Walking a three-helix minibinder across a SnoaL-like domain

The target is a SnoaL-like domain-containing protein from the bacterial family Micromonosporaceae, and the sequence used here may be only one domain of it. SnoaL-like domains share a small fold of strands and helices that recurs in many proteins, some of them enzymes.

Target sequence: MTVVSPHPNAELLRLLYTDFSQIHRYAAPDVRLHPADRTPGTVPLVGVAAFLSREKALVDATRGTLFMDVESVYANDFYGTVIGTLRATVDGEIAMPFCGLWRFADGRIVEHWQNAYDAPALVRALNGEW

The site lies mostly on strands. Target residues Tyr79, Thr81, Ile83, Cys99, Leu101 and Trp113 give it an apolar and aromatic character, and Glu71 and Glu111 add negative charge. Loops contribute His7, Arg38, Pro40, Asn76, Phe78 and Tyr117. A binder therefore meets greasy surface interrupted by polar and charged spots.

The binder is a 75-residue minibinder built from helices.

Starting design: SSDDLQRYEQMKKEFKLYGNSLLNLDVFEEIADDMIERIENSEDPDEEDVKTLKKFKELREKVKAKKEEIKREQQ

The predicted pose of the binder on its target:
Amino acid sequence: MTVVSPHPNAELLRLLYTDFSQIHRYAAPDVRLHPADRTPGTVPLVGVAAFLSREKALVDATRGTLFMDVESVYANDFYGTVIGTLRATVDGEIAMPFCGLWRFADGRIVEHWQNAYDAPALVRALNGEW
Amino acid sequence: SSDDLQRYEQMKKEFKLYGNSLLNLDVFEEIADDMIERIENSEDPDEEDVKTLKKFKELREKVKAKKEEIKREQQ
Repeated sequence: MTVVSPHPNAELLRLLYTDFSQIHRYAAPDVRLHPADRTPGTVPLVGVAAFLSREKALVDATRGTLFMDVESVYANDFYGTVIGTLRATVDGEIAMPFCGLWRFADGRIVEHWQNAYDAPALVRALNGEW
Repeated sequence: SSDDLQRYEQMKKEFKLYGNSLLNLDVFEEIADDMIERIENSEDPDEEDVKTLKKFKELREKVKAKKEEIKREQQ
């Protein structure tokens, strides 16, 4: 049996989900973010500041209890995926599957799509509605 | 390559979990199209590449079928 080493992009994604501040080292300056609450016609956010702002907003909305419980990470040269359970404790428990889709060009992150299993519940949490 | 096949296997899981909205299905179709194009344009594809190409094509068809199903339900 041949043991396959993790793809470098998968290792990068595992690092990001332990310390998202590292995004500034690995993203292209014009990196595009597609938020979980997007609808048809939603314009992606651009830049590292957008990534950090979105994470901060969710952390604040969950009163610092947000935890991205990673189950698996896979990548090739062009795309990577992080799957796990998004967890938080606010006025009730939030626990739902999440999927982070990531696109790479020349070893840098150029695009990211946030997906949550129950996006309406996530939007309500972001808006403080419980 | 083995990375591409692993990406397919992961994408199959993604489809099962998140293939419930047209927005997510549009992203899956875009990624499948891109991977198909990249594999079709590769030099010297091996047996694993051919197998992986077939799998991405099959997944793309499932994504398209699911999109049509959802569109009918929304009418």

No measured affinities support the verdicts below; structures and outcomes alike are computed predictions. The starting design had no reliable predicted pose, so its contacts could not be described. Each mutant was made from the running best, meaning the best design so far.

The first mutant carried Asp3His + Gln6Ala + Glu14Ile, all on helix 1. It was predicted to bind far better than the start and became the running best. It also had a pose that could be read. His3 sat against the target's Val4, Pro6 and His7, Ala6 lay on Tyr74, and Ile14 nestled among Thr81, Ile83 and Cys99. An apolar side chain probably suits that last group better than a charged glutamate, but the three edits came together, so none can take the credit alone.

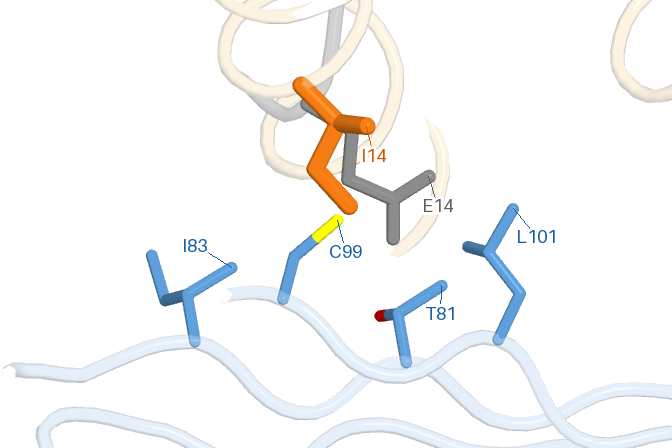
Close-up of Glu14Ile, with the old side chain gray, the new one orange and the target's Thr81, Ile83, Cys99 and Leu101 in blue. Each close-up shows one of several predicted models, with close polar atoms joined by dashes; the text goes by what most predictions agree on, which may be fewer bonds.

The next mutant combined Asp4Glu + Ile31Leu + Met35Gln. Its predicted affinity fell sharply, and the running best stayed in place. There, Asp4 had only light contact with the target's Asn76, while Ile31 and Met35, both on helix 2, covered Tyr79, with Met35 also reaching Phe78. The mutant had no trustworthy pose, so its new contacts are unknown. Glutamine is more polar than methionine and probably a poorer partner for two aromatic rings, though the trial does not separate the edits.

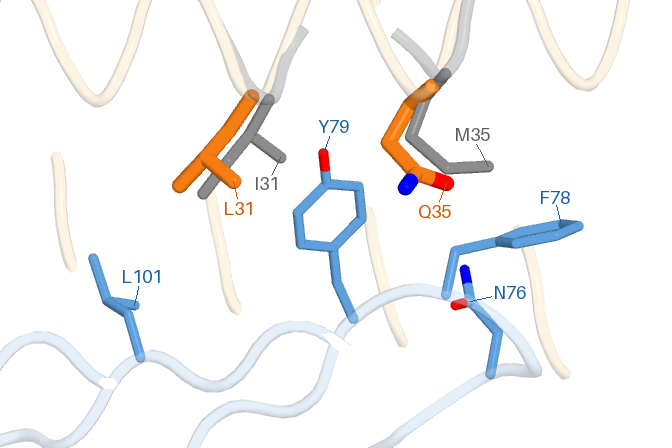
Close-up of Met35Gln and Ile31Leu, laid onto the earlier design's pose, near the target's Asn76, Phe78, Tyr79 and Leu101.

Tyr18Gln + Met35Trp followed, one edit near the end of helix 1 and one on helix 2. Computed binding went down by a wide margin, and the edits were dropped. In the running best, the Tyr18 side chain hydrogen-bonded to the backbone of the target's Pro97 and Phe98 and lay against Phe98, Cys99, Asn115, Ala116 and Tyr117. Met35 again covered Phe78 and Tyr79. The mutant's pose was unreliable. Glutamine offers far less apolar surface than tyrosine, which may have mattered here, but the tryptophan could equally have contributed.

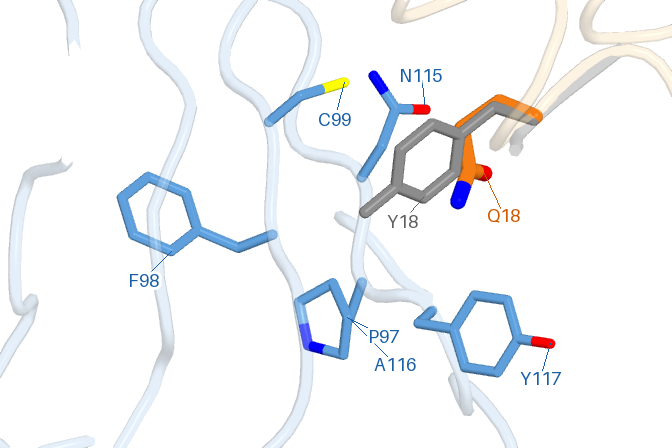
Close-up of Tyr18Gln, laid onto the earlier design's pose, near the target's Pro97, Phe98, Cys99, Asn115, Ala116 and Tyr117.

Another mutant joined Ser2Ala + Ala6Ser + Ile31Met + Asp34Leu. The set was predicted to be strongly damaging and was not kept. Before the change, Ser2 grazed the target's Val4, Ala6 sat on Tyr74, and Ile31 lay on Tyr79. Asp34, on helix 2, both touched Tyr79 and hydrogen-bonded to it. No dependable pose showed what replaced these contacts. Leucine's side chain cannot hydrogen-bond, so that link to Tyr79 was probably lost, but the drop belongs to the whole set.

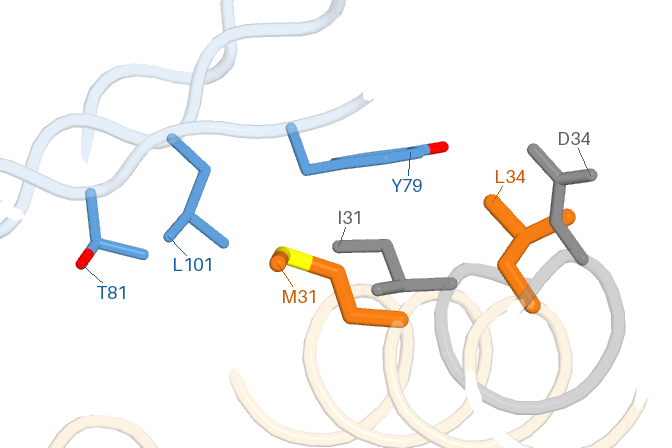
Close-up of Ile31Met and Asp34Leu near the target's Tyr79, Thr81 and Leu101.

Met11Ala + Asp34Ser came next. This pair was also predicted to bind far worse, leaving the running best unchanged. Met11, on helix 1, had only brushed the target's Thr81, whereas Asp34 held its hydrogen bond and contact with Tyr79. Again the mutant gave no pose worth reading. Both new side chains are smaller than the old ones and may have covered less of the target; which edit cost more cannot be told.

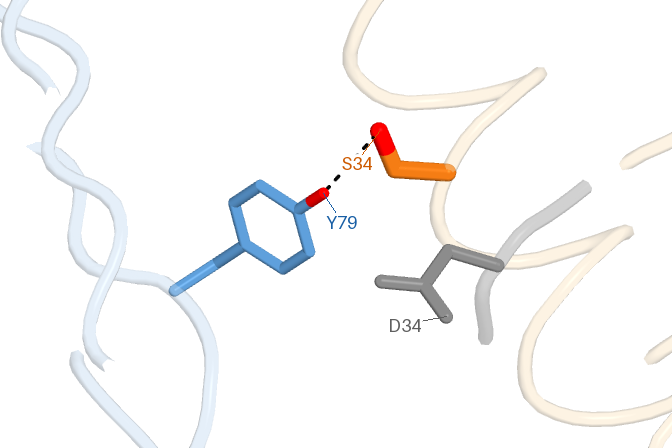
Close-up of Asp34Ser beside the target's Tyr79.

The mutant Gln10Gly + Tyr18Leu was predicted to bind better, and it became the running best. Gln10, on helix 1, had hydrogen-bonded to the target's Ser72 and Thr81 and lain against Tyr74, Thr81 and Ile83; Gly10 kept only faint contact with the last three. Leu18 gave up tyrosine's hydrogen bonds and its contact with Asn115, but still covered Phe98, Cys99, Ala116 and Tyr117 and added Pro97. Nearby, the Asn20 side chain gained a hydrogen bond to the backbone of Tyr117. Leucine's apolar side chain probably suits this greasy pocket, though the pair was not split.

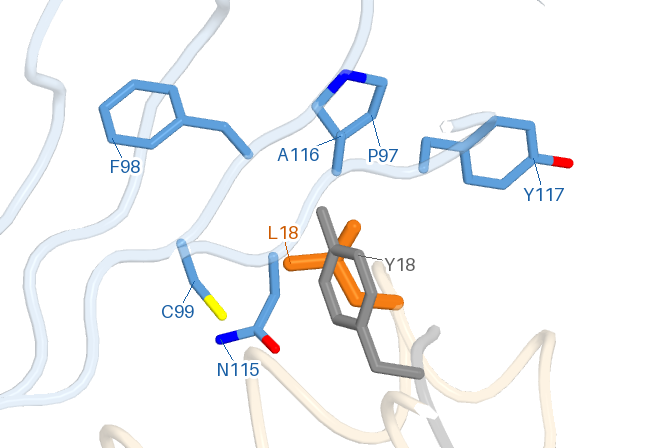
Close-up of Tyr18Leu near the target's Pro97, Phe98, Cys99, Asn115, Ala116 and Tyr117.

Phe28Met + Glu30Gly + Ile31Val altered three neighbors on helix 2. Predicted binding was much weaker, and the running best stood. Phe28 had covered the target's Cys99 and Leu101, Glu30 had skimmed Trp113, and Ile31 had touched Tyr79 and Leu101. Met28 and Gly30 made no lasting contact, and Val31 kept only Tyr79. Ile14 lost Leu101 as well, and Leu18 lost Pro97 and Phe98. Glycine has no side chain and valine is smaller than isoleucine, so a thinner helix face may explain part of the loss.

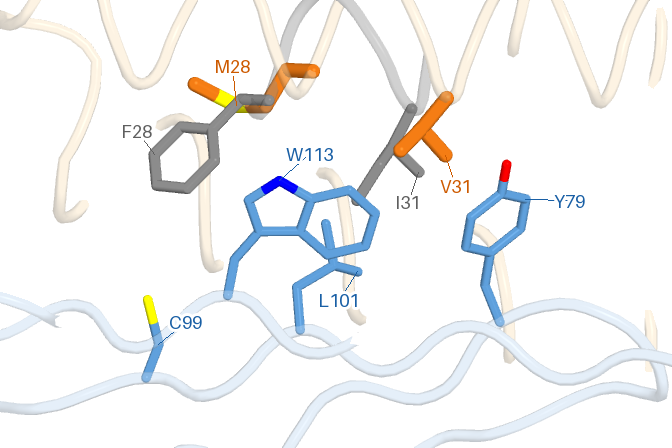
Close-up of Ile31Val and Phe28Met near the target's Tyr79, Cys99, Leu101 and Trp113.

A single edit, Leu17Gln on helix 1, was then tested. It was predicted to be advantageous, and the mutant became the running best. Leu17 had made slight contact with the target's Ile83 and Tyr117; Gln17 kept both and added equally slight contact with Glu71 and Pro97. A polar side chain probably suits this lightly covered spot beside a charged glutamate better than leucine does.

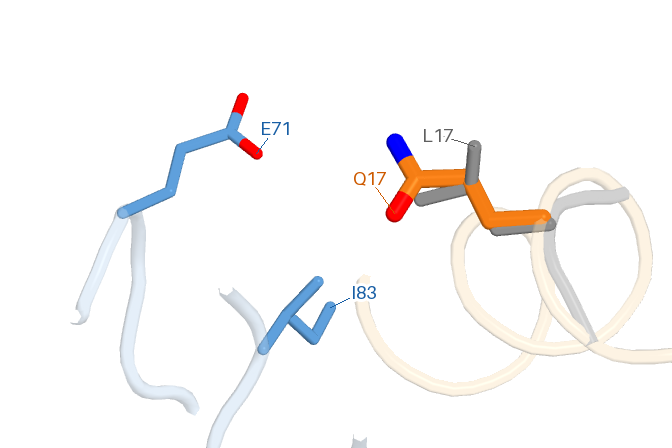
Close-up of Leu17Gln near the target's Glu71 and Ile83.

Val27Pro, another single edit, sat near the start of helix 2. Predicted affinity fell steeply, and the edit was set aside. Val27 and Pro27 both lay against the target's Leu101 and Trp113, so the direct contacts do not explain the result. The binder's pose shifted, however, with Ile14 losing Leu101 and Leu18 losing Phe98 and Ala116. Proline restricts the backbone, which may have been the source of that shift.

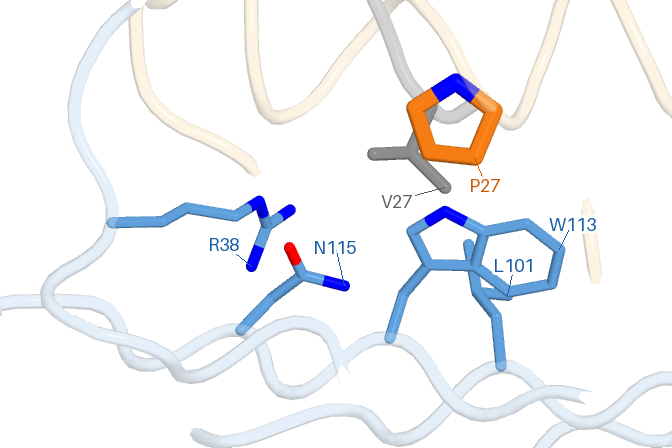
Close-up of Val27Pro near the target's Arg38, Leu101, Trp113 and Asn115.

The next mutant changed both helices with His3Glu + Arg7His + Phe28Trp + Ile31Tyr. It was predicted to bind far worse, so the running best held. Glu3 kept the target's His7 but lost Asn76. His7 of the binder still hydrogen-bonded to Thr81 and gained a bond to Asn76, but lost arginine's side-chain bond to the backbone of Tyr79. Trp28 kept Cys99 and Leu101 and added Asn115, while Tyr31 lost Leu101. Ile14 also came away from Leu101, and Asn20 from Tyr117. The larger rings may have crowded the helix 2 face, but four edits at once leave the cause open.

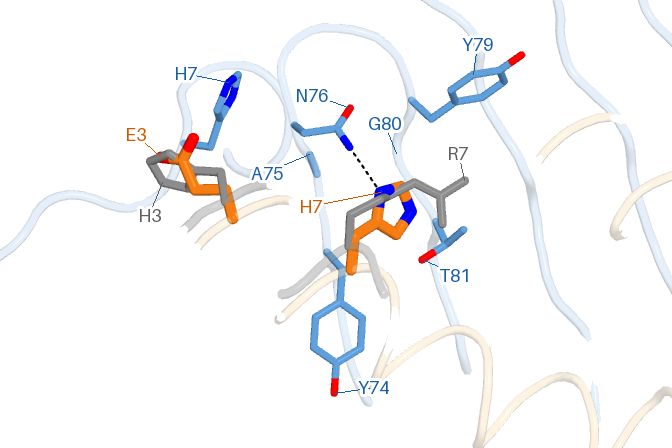
Close-up of Arg7His and His3Glu near the target's His7, Tyr74, Ala75, Asn76, Tyr79, Gly80 and Thr81.

His3Asp + Leu18Gln + Asn20Lys + Leu23Val made up another set of four. Computed binding dropped heavily, and none of the edits was carried forward. Asp3 lost its hold on the target's His7 and Asn76. Gln18 kept only Cys99 of Leu18's five partners, Lys20 merely skimmed Tyr117 without the earlier hydrogen bond, and Val23 retained a trace of Arg38 but lost Pro40. The pose shifted, and the binder's Arg7 lost several contacts too. A polar glutamine is probably a poor filler for the apolar pocket at position 18, though it was only one of four changes.

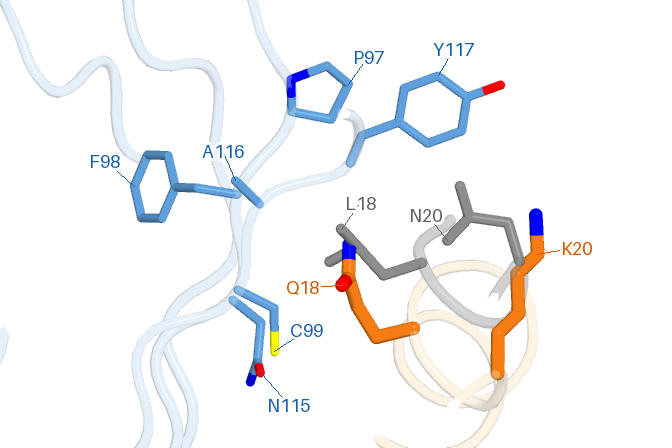
Close-up of Leu18Gln and Asn20Lys near the target's Pro97, Phe98, Cys99, Asn115, Ala116 and Tyr117.

Arg7Leu was tried alone on helix 1. It was predicted to bind better and became the running best. Arg7 had touched the target's Asn76 and Tyr79 and hydrogen-bonded to Thr81 and to the backbone of Tyr79. Leu7 gave up those bonds but kept both neighbors and added Gly80. Leu18 lost some contacts, while Asn24 gained a hydrogen bond to the target's Arg38. An apolar side chain pays less than a charged one to leave water, which may outweigh the lost bonds.

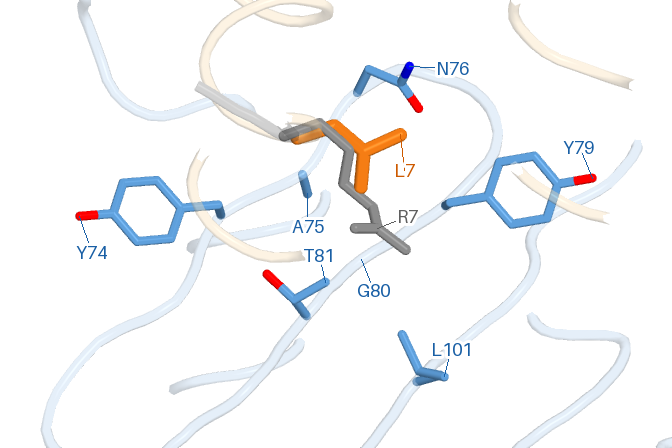
Close-up of Arg7Leu near the target's Tyr74, Ala75, Asn76, Tyr79, Gly80, Thr81 and Leu101.

Val50Glu, on helix 3, was predicted to be tolerated, with binding about the same, so the running best was kept. Neither side chain touched the target in any lasting way; the only change noted was that Met11 settled against Thr81. Distance from the interface probably explains the indifference.

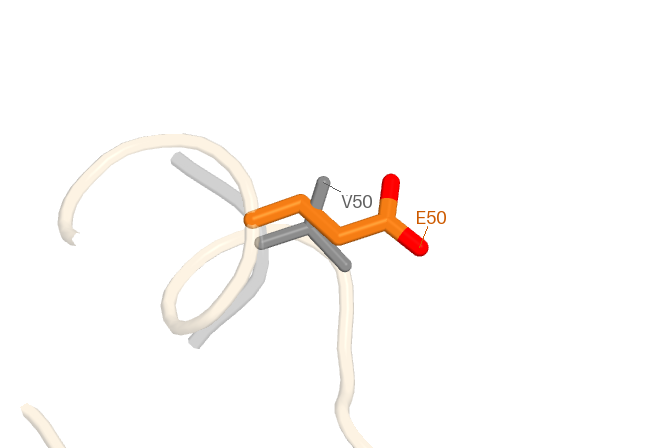
Close-up of Val50Glu, with no target residue close enough to be drawn.

Gly10Gln + Met11Leu + Val27Pro + Phe28Leu brought together edits on both helices. Predicted binding was stronger, and this mutant became the running best. Gln10 again hydrogen-bonded to the target's Ser72 and Thr81 and lay against Tyr74, Thr81 and Ile83. Leu11 made firmer contact with Thr81, and Pro27 added Leu101 to Trp113. Leu28 held Leu101 only weakly. Lys13 exchanged a hydrogen bond with Tyr74 for a salt bridge to Glu71, and Leu18 recovered Pro97 and Phe98. The restored polar contacts of Gln10 may have helped, but the four edits were not separated.

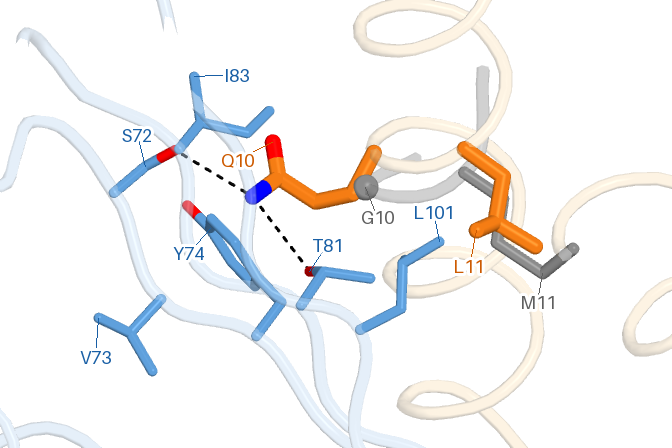
Close-up of Gly10Gln and Met11Leu near the target's Ser72, Val73, Tyr74, Thr81, Ile83 and Leu101.

His3Asp + Leu23Ala + Arg38Gln left computed binding about level, and the running best was retained. Asp3 lost the target's His7 but kept Asn76. Ala23 still touched the target's Arg38 and Pro40, and the binder's Gln38 stayed on Phe78 as its Arg38 had. The hydrogen bond from residue 23 to the target's Arg38 comes from the binder's backbone, so it could survive a shorter side chain, which probably helped make the set tolerable.

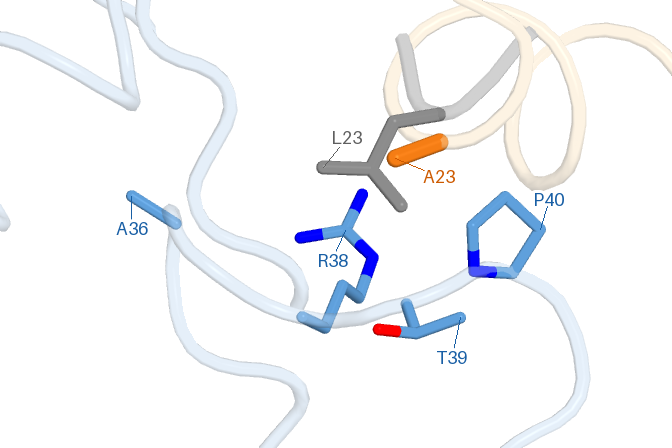
Close-up of Leu23Ala near the target's Ala36, Arg38, Thr39 and Pro40.

Ser2Ile + Glu30Lys + Asp34His was likewise predicted to be neutral, and the running best did not change. Ile2 lost a faint contact with the target's Val4. Glu30 had leaned on Trp113 while sitting close to Glu111, a like charge; Lys30 removed that clash of charges but touched Trp113 only lightly. His34 kept both the hydrogen bond and the contact with Tyr79. A gain in charge and a loss in contact at position 30 may have roughly cancelled.

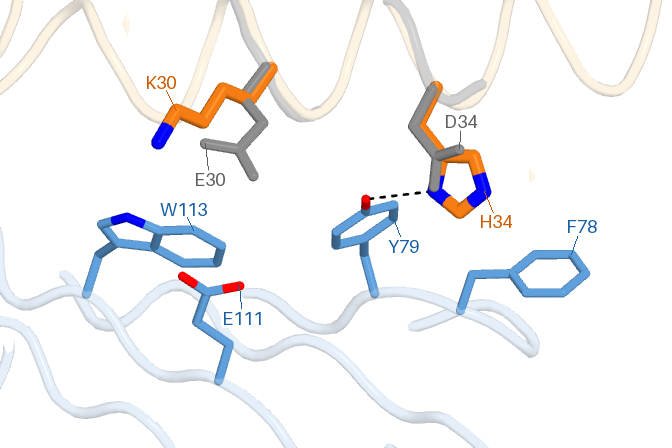
Close-up of Asp34His and Glu30Lys near the target's Phe78, Tyr79, Glu111 and Trp113.

The overall best was the mutant that brought in Gly10Gln + Met11Leu + Val27Pro + Phe28Leu on top of the earlier gains. It was predicted to bind far better than the starting design, with a confidently modelled interface.

Final design: SSHDLALYEQLKKIFKQLGNSLLNLDPLEEIADDMIERIENSEDPDEEDVKTLKKFKELREKVKAKKEEIKREQQ

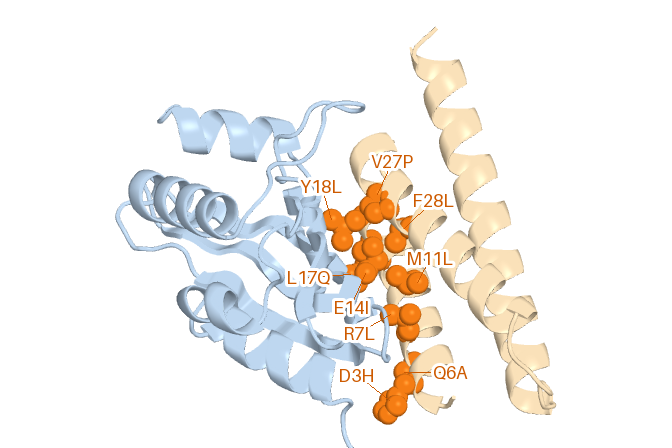
The whole final complex, with the target pale blue, the binder pale orange and the side chains that differ from the start shown as orange spheres.

What the predictions favor is a binder that lays two helices across the strands, with apolar side chains at the center and polar ones where the target offers a partner. The clearest evidence comes from single edits: leucine at position 7, against Tyr79, was favored over arginine, and glutamine at position 17, on a lightly covered spot, over leucine.

Other lessons rest on combined edits and keep that doubt. Position 18 appears to want an apolar side chain for the pocket around Phe98, Cys99 and Tyr117; leucine arrived in a favored pair, while glutamine appeared twice in sharply weaker mutants. Isoleucine at position 14 fits the patch of Thr81, Ile83 and Cys99, but was never tested alone. On helix 2, keeping Ile31 and Met35 over Tyr79 looks prudent, since every replacement tried came in a strongly damaging set. Position 34 seems to need a side chain that can both reach and hydrogen-bond to Tyr79: aspartate served, histidine was tolerated in its set, and leucine and serine appeared only in poor ones.

Gln10 can bond to Ser72 and Thr81, Lys13 can pair with Glu71, and the Asn20 side chain can hold the backbone of Tyr117. These are sensible contacts to preserve, although glycine at position 10 also appeared in a favored pair. Near Glu111, another negative charge is not ideal, yet lysine at position 30 brought no net gain in its set.

The things to avoid are polar side chains in the pocket at position 18, and trimming or overfilling the helix 2 face that meets Tyr79 and Leu101. Proline at position 27 calls for caution: alone it was predicted to be strongly damaging, yet it was part of the best design, so its effect seems to depend on its surroundings. Position 50, away from the target, appears free to vary.